# Designing a nanobody against UPF0434 protein Nwi_0075

Target, UPF0434 protein Nwi_0075: MTPPHSDRPEDTADPKLLEILVCPVTKGPLELDGARRELISRSAKLAYPIRDGIPIMLPEEARKIE

Starting nanobody, numbered sequentially along its chain: EVQLVESGGGLVQPGRSLTLSCAASGFTVSDALMTWYRQAPGKQRELVAFILDGRIDYADSVKGRFTISRDNAKNSIYLQMNSLRPEDTALYYCAAITTDYDESYKNGVYWGQGTQVTVSS

A model of the two together, with the target as the first chain:
């Protein structure tokens, strides 16, 4: 399904989902970077993208940090 | 190979109830973050409900009226929708969001095709 027309950074993900999510690799906490639309796992050194309000928590799609 | 198939939508009068079903194959629903989303024409898709490891929550607009549940024997989730209103009219989607690393998953989210719910006099 093609994403809708929203490109706004503030439309990242529903806060209720964000409260329960942990890093899929390390099980560590995630930090929201709303401006980049990413969930940051500092323990894994990965930034998972949020696309159309959905966290895409695959390491191979994540931006490597450092 | 992951599939989600929604059913149970239809046309109903305000104040009535519907139960939506989502049958899953290619994974086990008890291992996944299972969600219901909806999208009305001209509006953004919105989260309706989710279930993960017994943790359940709802959008504020449906809390007290809708109930998500899971039947592990049928590998399915459900959305019981009571006291339906015209503003509940939307295409309802079941989705599985990948929350644990497994090399067999190729996507971060899997969607069904949706089932239409129309609440109208």
């Amino acid at each position: 399904m093609t994403p809708p027309h929203s490109d706004r950074p503030e439309d990242t993900a529903d806060p209720k989902l964000l409260e329960i999510l942990v890093c899929p690799v390390t099980k560590g906490p995630l930090e929201l970077d709303g401006a980049r639309r990413e969930l940051i796992s500092r323990s894994a050194k990965l930034a998972y993208p949020i696309r159309d309000g959905i966290p895409i928590m695959l390491p191979e799609e994540a931006r490597k940090i450092e | 190979e992951v599939q989600l198939v929604e059913s149970g939508g239809g046309l109903v009068q305000p104040g009535r109830s519907l139960t939506l079903s989502c049958a899953a194959s290619g994974f086990t629903v008890s291992d996944a973050l299972m969600t219901w989303y909806r999208q009305a024409p001209g509006k953004q898709r919105e989260l309706v409900a989710f279930i993960l490891d017994g943790r359940i929550d709802y959008a504020d607009s449906v809390k007290g009226r809708f109930t998500i549940s899971r039947d592990n024997a049928k590998n399915s989730i459900y959305l019981q929708m009571n006291s339906l209103r015209p503003e509940d009219t939307a295409l309802y989607y079941c989705a599985a969001i990948t929350t644990d690393y497994d090399e067999s998953y190729k996507n971060g989210v899997y969607w069904g095709q949706g089932t239409q719910v129309t609440v109208s006099s």

Nothing was measured at the bench; every structure and every effect on binding was a computed prediction.

## CDR2 and the target's helix

Design 1, Asp57Lys + Asp100Glu, was predicted to bind far worse than its parent, the starting nanobody. Both binder aspartates had formed salt bridges: Asp57, in the CDR2 loop, with target Lys16, and Asp100, in CDR3, with target Lys27. The variant could not be placed reliably on the target, so its contacts were unknown. Setting one lysine against another plausibly turned attraction into repulsion, though the longer acid at 100 may also have mattered.

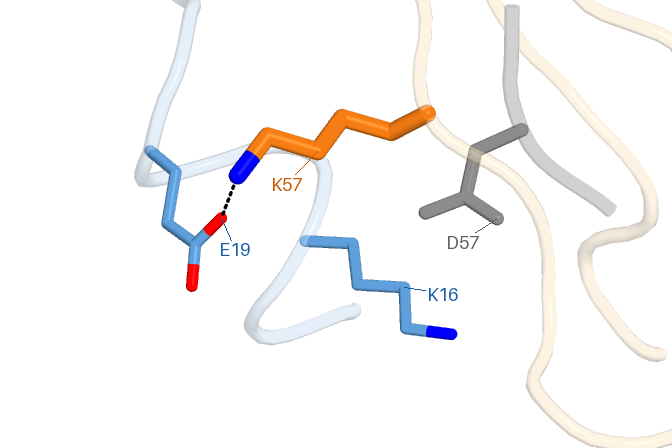
Asp57Lys near target Lys16 and Glu19, with the old side chain in gray, the new one in orange and target residues in blue. Dashes in these pictures mark polar contacts in a single prediction; the text goes by what most predictions agree on, which may be fewer bonds.

Design 2 carried Phe50His + Tyr58Asn + Ile97Met, and the parent was by far the better predicted binder. In CDR2, Phe50 had rested against the target's helical Lys16, Leu17 and Ile20, while Tyr58 grazed target Lys16. In CDR3, Ile97 had met target Ile54. No dependable complex emerged. A polar histidine probably suited the largely hydrophobic helix face poorly, but its effect could not be separated from the others.

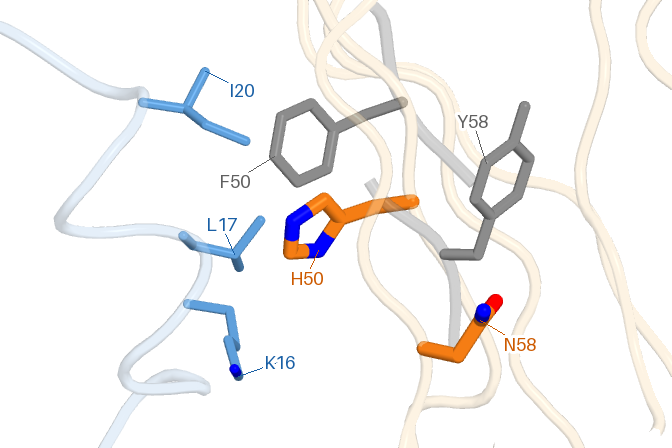
Phe50His and Tyr58Asn beside target Lys16, Leu17 and Ile20.

## CDR3 and the target's loops

Design 3, Thr99Leu + Asp100Met, had much lower computed affinity than the parent. Binder Thr99 had lain against target Met57, and the variant's position was uncertain. Methionine, being uncharged, could not reproduce Asp100's salt bridge to target Lys27, and leucine may have been too bulky at 99.

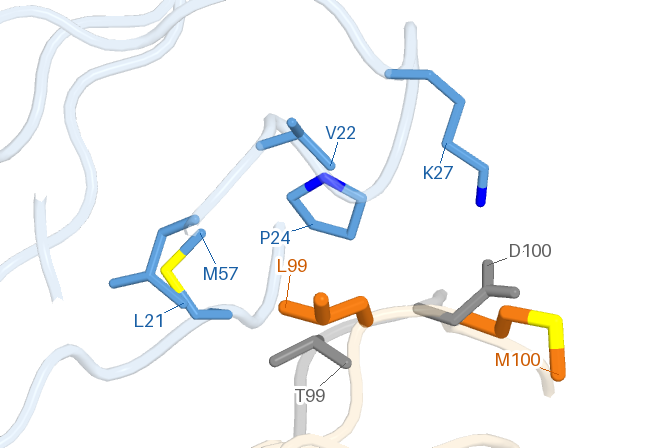
Thr99Leu and Asp100Met with target Leu21, Pro24, Lys27 and Met57.

With design 4, Thr99Val + Asn107Glu, binding was expected to increase over the parent. Binder Val99 kept the contact with target Met57, and Glu107, like the asparagine before it, only brushed target Leu58. Valine has threonine's shape with a methyl in place of the hydroxyl, which may have better suited a nonpolar methionine. Either replacement could have supplied the gain, and both were carried forward in the new parent.

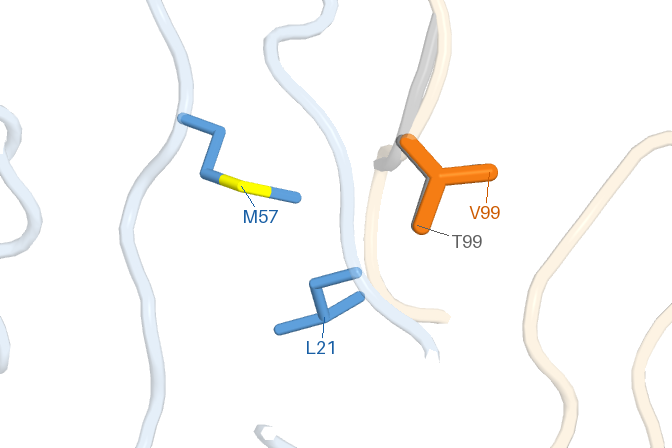
Thr99Val beside target Leu21 and Met57.

In design 5, Tyr101Val + Glu107Ile, predicted binding dropped steeply. Binder Tyr101 had leaned on target Pro59 and shared a backbone-to-backbone hydrogen bond with target Pro24, whereas Glu107 had made little contact. The variant had no trustworthy placement. Although a backbone bond needs no particular side chain, losing the broad aromatic ring may have unsettled this stretch of CDR3.

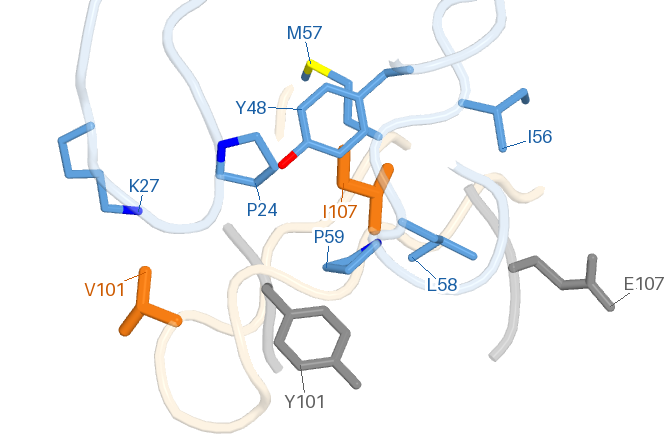
Glu107Ile and Tyr101Val overlaid on the parent's pose, with target Pro24, Met57, Leu58 and Pro59.

Design 6, Asp57Gln + Glu107Phe, was modelled as gripping the target much more loosely than the parent. Neutral glutamine could not keep the salt bridge to target Lys16, and phenylalanine replaced an acid that had only skimmed target Leu58. With no reliable structure to inspect, losing either negative charge remained a plausible cause.

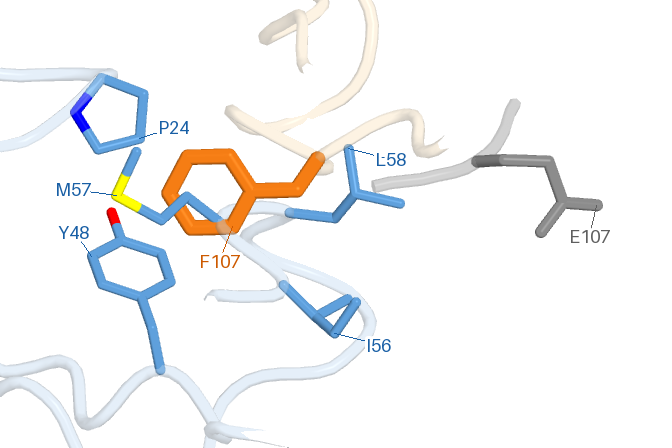
Glu107Phe overlaid on the parent's pose, with target Pro24, Tyr48, Ile56, Met57 and Leu58.

Design 7, Thr35Arg + Tyr101His + Glu107Tyr, was predicted to bind far worse than the parent. Binder Thr35, in CDR1, had lightly touched target Leu17, where a long, charged arginine may have been hard to accommodate. Histidine also offered target Pro59 a smaller ring, and the acid at binder position 107 was again gone. How the variant sat remained unresolved.

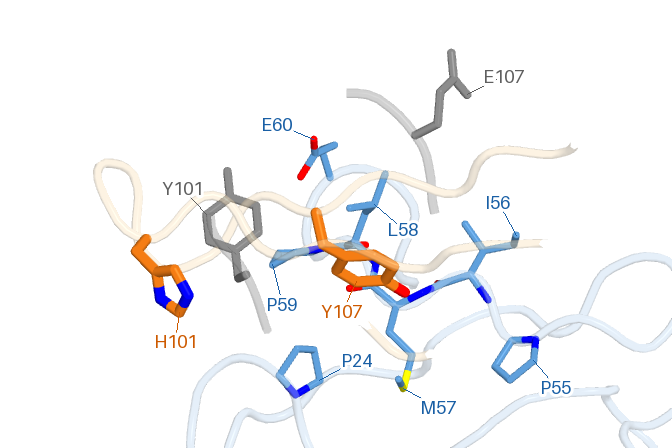
Glu107Tyr and Tyr101His overlaid on the parent's pose, with target Pro24 and Pro55 through Glu60.

Between the parent and design 8, Tyr58Gln + Glu107Val, the prediction strongly favored the parent. Binder Tyr58 and Glu107 had made only glancing contacts, with target Lys16 and Leu58 respectively, yet the variant found no convincing position. Those contacts did not explain so large a loss.

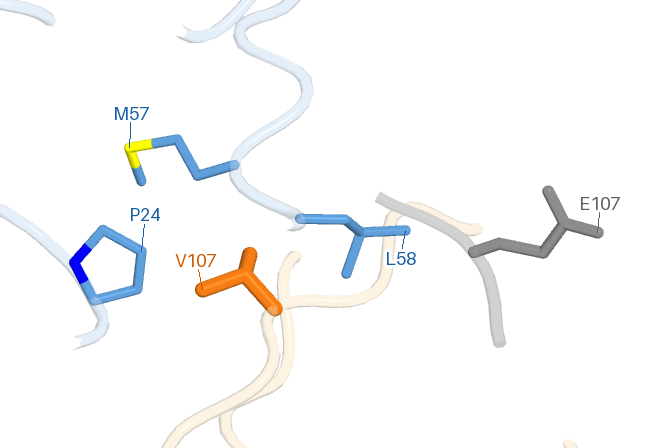
Glu107Val overlaid on the parent's pose, with target Pro24, Met57 and Leu58.

## CDR1, CDR2 and the rim of the interface

Design 9, Ala32Phe + Asp53Glu + Gly54Thr, had higher computed affinity than the parent. None of these binder positions, 32 in CDR1 and the others in CDR2, touched the target consistently before or after. An indirect effect on loop shape was possible, since replacing glycine restricts the backbone, but the contacts offered no explanation. This design became the parent.

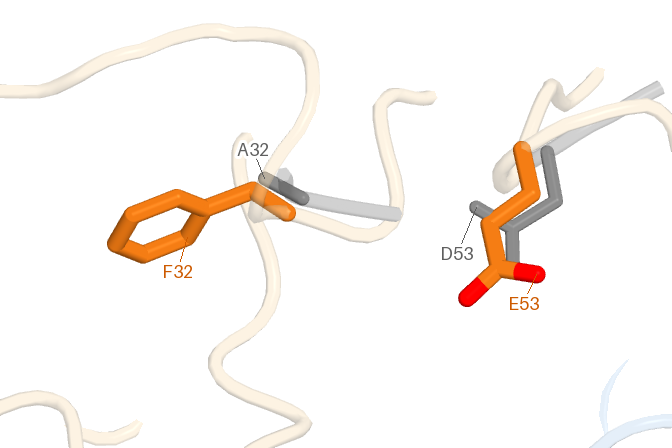
Ala32Phe and Asp53Glu, with no target residue near enough to draw.

With design 10, Asp57Arg + Ile97Ala + Tyr105Trp, binding was expected to fall far below the parent's. Arginine reversed the charge facing target Lys16, and alanine removed most of a side chain that had covered target Ile54. Either could have hurt. Binder Tyr105, in CDR3, had only grazed target Leu58 and Glu60, and the new complex was too uncertain to show what tryptophan did there.

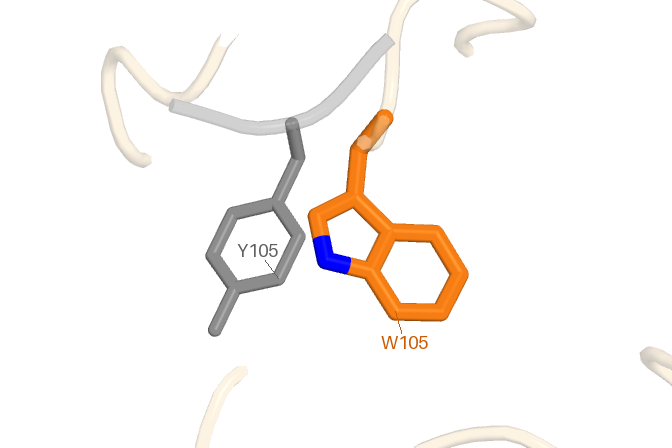
Tyr105Trp, with no target residue near enough to draw.

In design 11, Asp57Arg + Thr98Ser, predicted binding went down sharply. Binder Arg57 gave up the salt bridge to target Lys16 and merely brushed target Glu19 and Ile20. Ser98, in CDR3, kept threonine's faint contact with target Met57 but not Leu58. Binder Val109 gained contact with target Ile56, and binder Lys63 no longer sat near the like charge of target Lys16, but neither apparently compensated. The result again suggested that position 57 preferred an acid.

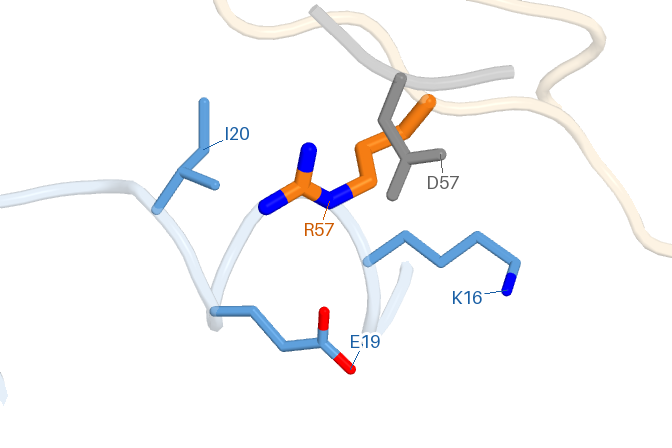
Asp57Arg beside target Lys16, Glu19 and Ile20.

## CDR3 along target Ile54 to Pro59

Design 12, Tyr58Phe + Val109Leu, was modelled as holding the target far less tightly than the parent. Binder Phe58 skimmed target Lys16 just as tyrosine had, while Leu109 kept valine's contact with target Ile54 and added Ile56. The contacts left the loss unexplained, a reminder that touching more residues need not mean fitting better.

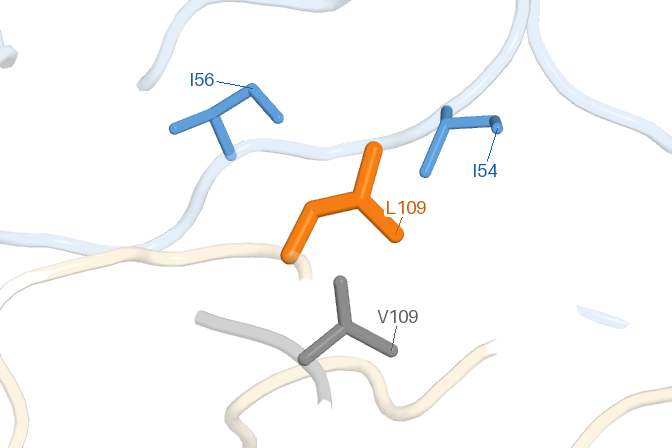
Val109Leu beside target Ile54 and Ile56.

Design 13, Thr98Pro + Val99Ile + Asp100Ala, was predicted to bind much worse than the parent. Binder Ile99 lost valine's seat on target Met57 and only grazed target Leu21, Pro24 and Lys27. Ala100 traded the salt bridge for faint contacts with target Pro24 and Lys27. Pro98 still brushed target Met57, but proline constrains the backbone and may have reshaped the loop.

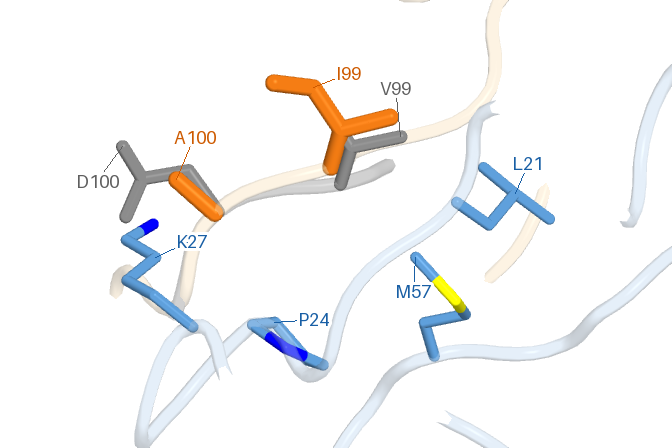
Val99Ile and Asp100Ala with target Leu21, Pro24, Lys27 and Met57.

Design 14 carried Thr98Pro + Val99Ile + Glu107Asn, and the parent was the better predicted binder by a wide margin. Binder Pro98 settled against target Met57, but Ile99 again left it, and Asn107 only skimmed target Leu58 and Glu60. Binder Leu33 and Asp100 gained close contacts with target Leu21 and Lys27, respectively. In the framework, Tyr37 gained a hydrogen bond to the backbone of target Gly53, while Arg45 lost its bond to that of target Asp52. Such scattered changes suggested that the whole binder had shifted.

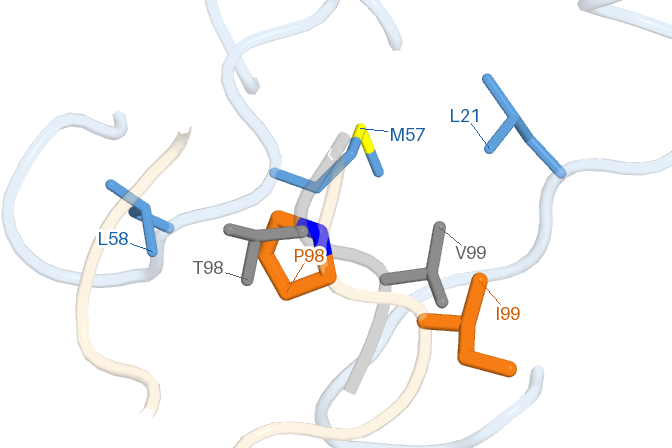
Val99Ile and Thr98Pro with target Leu21, Met57 and Leu58.

Design 15, Ile97Val + Tyr101Arg + Gly108Glu, had far lower computed affinity than the parent. It shortened the side chain on target Ile54, removed the ring lying on target Pro24 and Pro59, and put an acid where glycine had just reached target Pro55, Ile56 and Leu58. No clear binding arrangement emerged, but each replacement was plausibly a poorer match for these nonpolar residues.

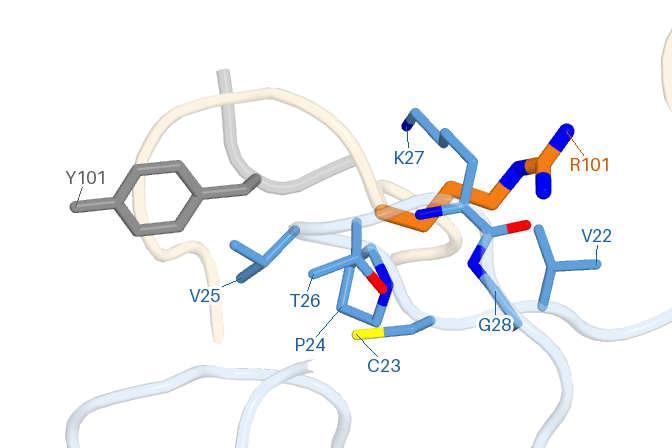
Tyr101Arg overlaid on the parent's pose, with target Val22 through Gly28.

## CDR2 at target Ile20 and the middle of CDR3

With design 16, Leu52Tyr + Glu103Lys + Tyr105Val, binding was expected to rise above the parent's. In CDR2, Tyr52 took over leucine's contact with target Ile20. In CDR3, position 103 had no lasting contact before or after, and Val105 lost tyrosine's light touch on target Leu58 and Glu60. Binder Tyr101 now lay against both of those residues and hydrogen-bonded to Glu60, perhaps because the smaller valine made room. All three replacements passed into the new parent.

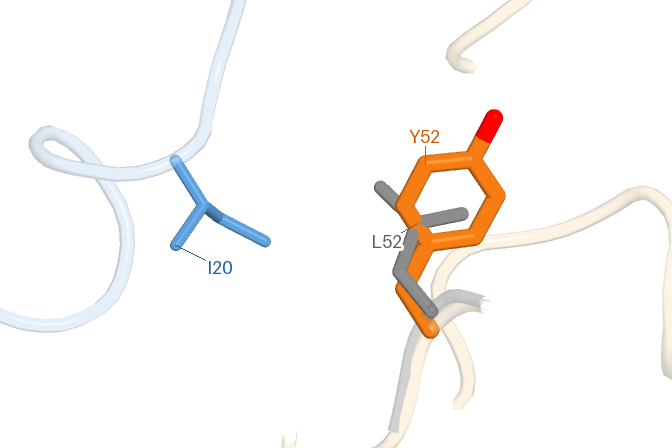
Leu52Tyr beside target Ile20.

In design 17, Tyr52Phe + Thr98Pro + Glu107Asn, predicted binding fell heavily. Binder Phe52 no longer held target Ile20, Pro98 pressed on target Leu58, and Asn107 only grazed it. Binder Val99 lost target Met57, and Tyr101 lost target Val25. The framework hydrogen bonds switched as in design 14, and binder Leu33 again reached target Leu21, suggesting that the shared Thr98Pro + Glu107Asn pair shifted the interface.

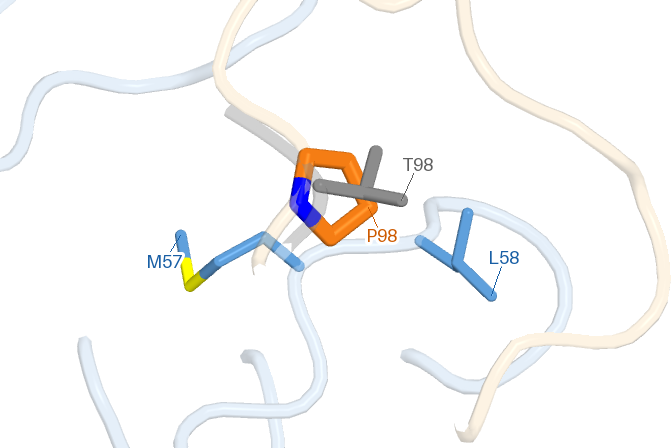
Thr98Pro beside target Met57 and Leu58.

Design 18, Tyr58Phe + Asp100Glu + Tyr101Asp, was modelled as gripping more loosely than the parent. Binder Phe58 still brushed target Lys16, and Glu100 preserved the salt bridge to target Lys27. Asp101, however, touched only target Pro24, losing tyrosine's hydrogen bonds and its spread across target Val25, Leu58, Pro59 and Glu60. Binder Val99 and Val109 also parted from target Met57 and Ile56, respectively. The missing ring was the likeliest cause, though it was not tested alone.

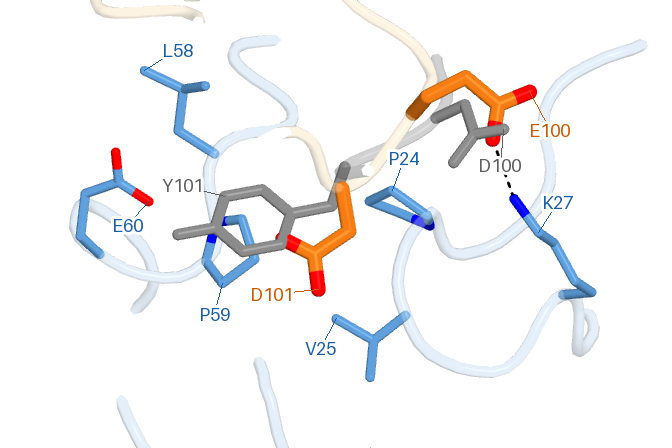
Tyr101Asp and Asp100Glu with target Pro24, Val25, Lys27, Leu58, Pro59 and Glu60.

## The whole interface

Design 16 was the best overall and was predicted to bind far better than the starting nanobody, with a confidently modelled interface. It carried Ala32Phe + Leu52Tyr + Asp53Glu + Gly54Thr + Thr99Val + Glu103Lys + Tyr105Val + Asn107Glu.

Its sequence: EVQLVESGGGLVQPGRSLTLSCAASGFTVSDFLMTWYRQAPGKQRELVAFIYETRIDYADSVKGRFTISRDNAKNSIYLQMNSLRPEDTALYYCAAITVDYDKSVKEGVYWGQGTQVTVSS

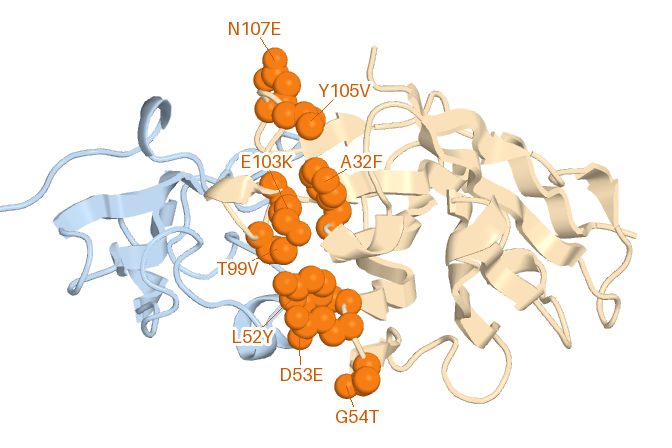
The whole final complex, with the target in pale blue, the binder in pale orange and side chains that differ from the start as orange spheres.

Because replacements always came in groups, preferences at single positions remained inferences. The predictions favored hydrophobic cover for the target's helical Leu17 and Ile20, supplied by binder Leu33, Leu47, Phe50 and Tyr52. They also favored surrounding target Ile54 with binder Tyr37, Ile97, Val109 and Trp111, a compact valine at 99 against target Met57, and a tyrosine at 101 spanning target Pro24 and Pro59.

Acids were favored near the target's lysines: binder Asp57 and Asp60 by Lys16, and binder Asp100 by Lys27, although Asp57 ended in contact without its earlier salt bridge. Binder Arg45 added a hydrogen bond to the backbone of target Asp52.

The predictions disfavored designs with a positive or neutral residue at binder position 57, proline at 98, larger side chains at 99 or 109, or any tested replacement of Ile97 or Tyr101. They also favored keeping binder Tyr58 and Glu107, however little those residues touched the target.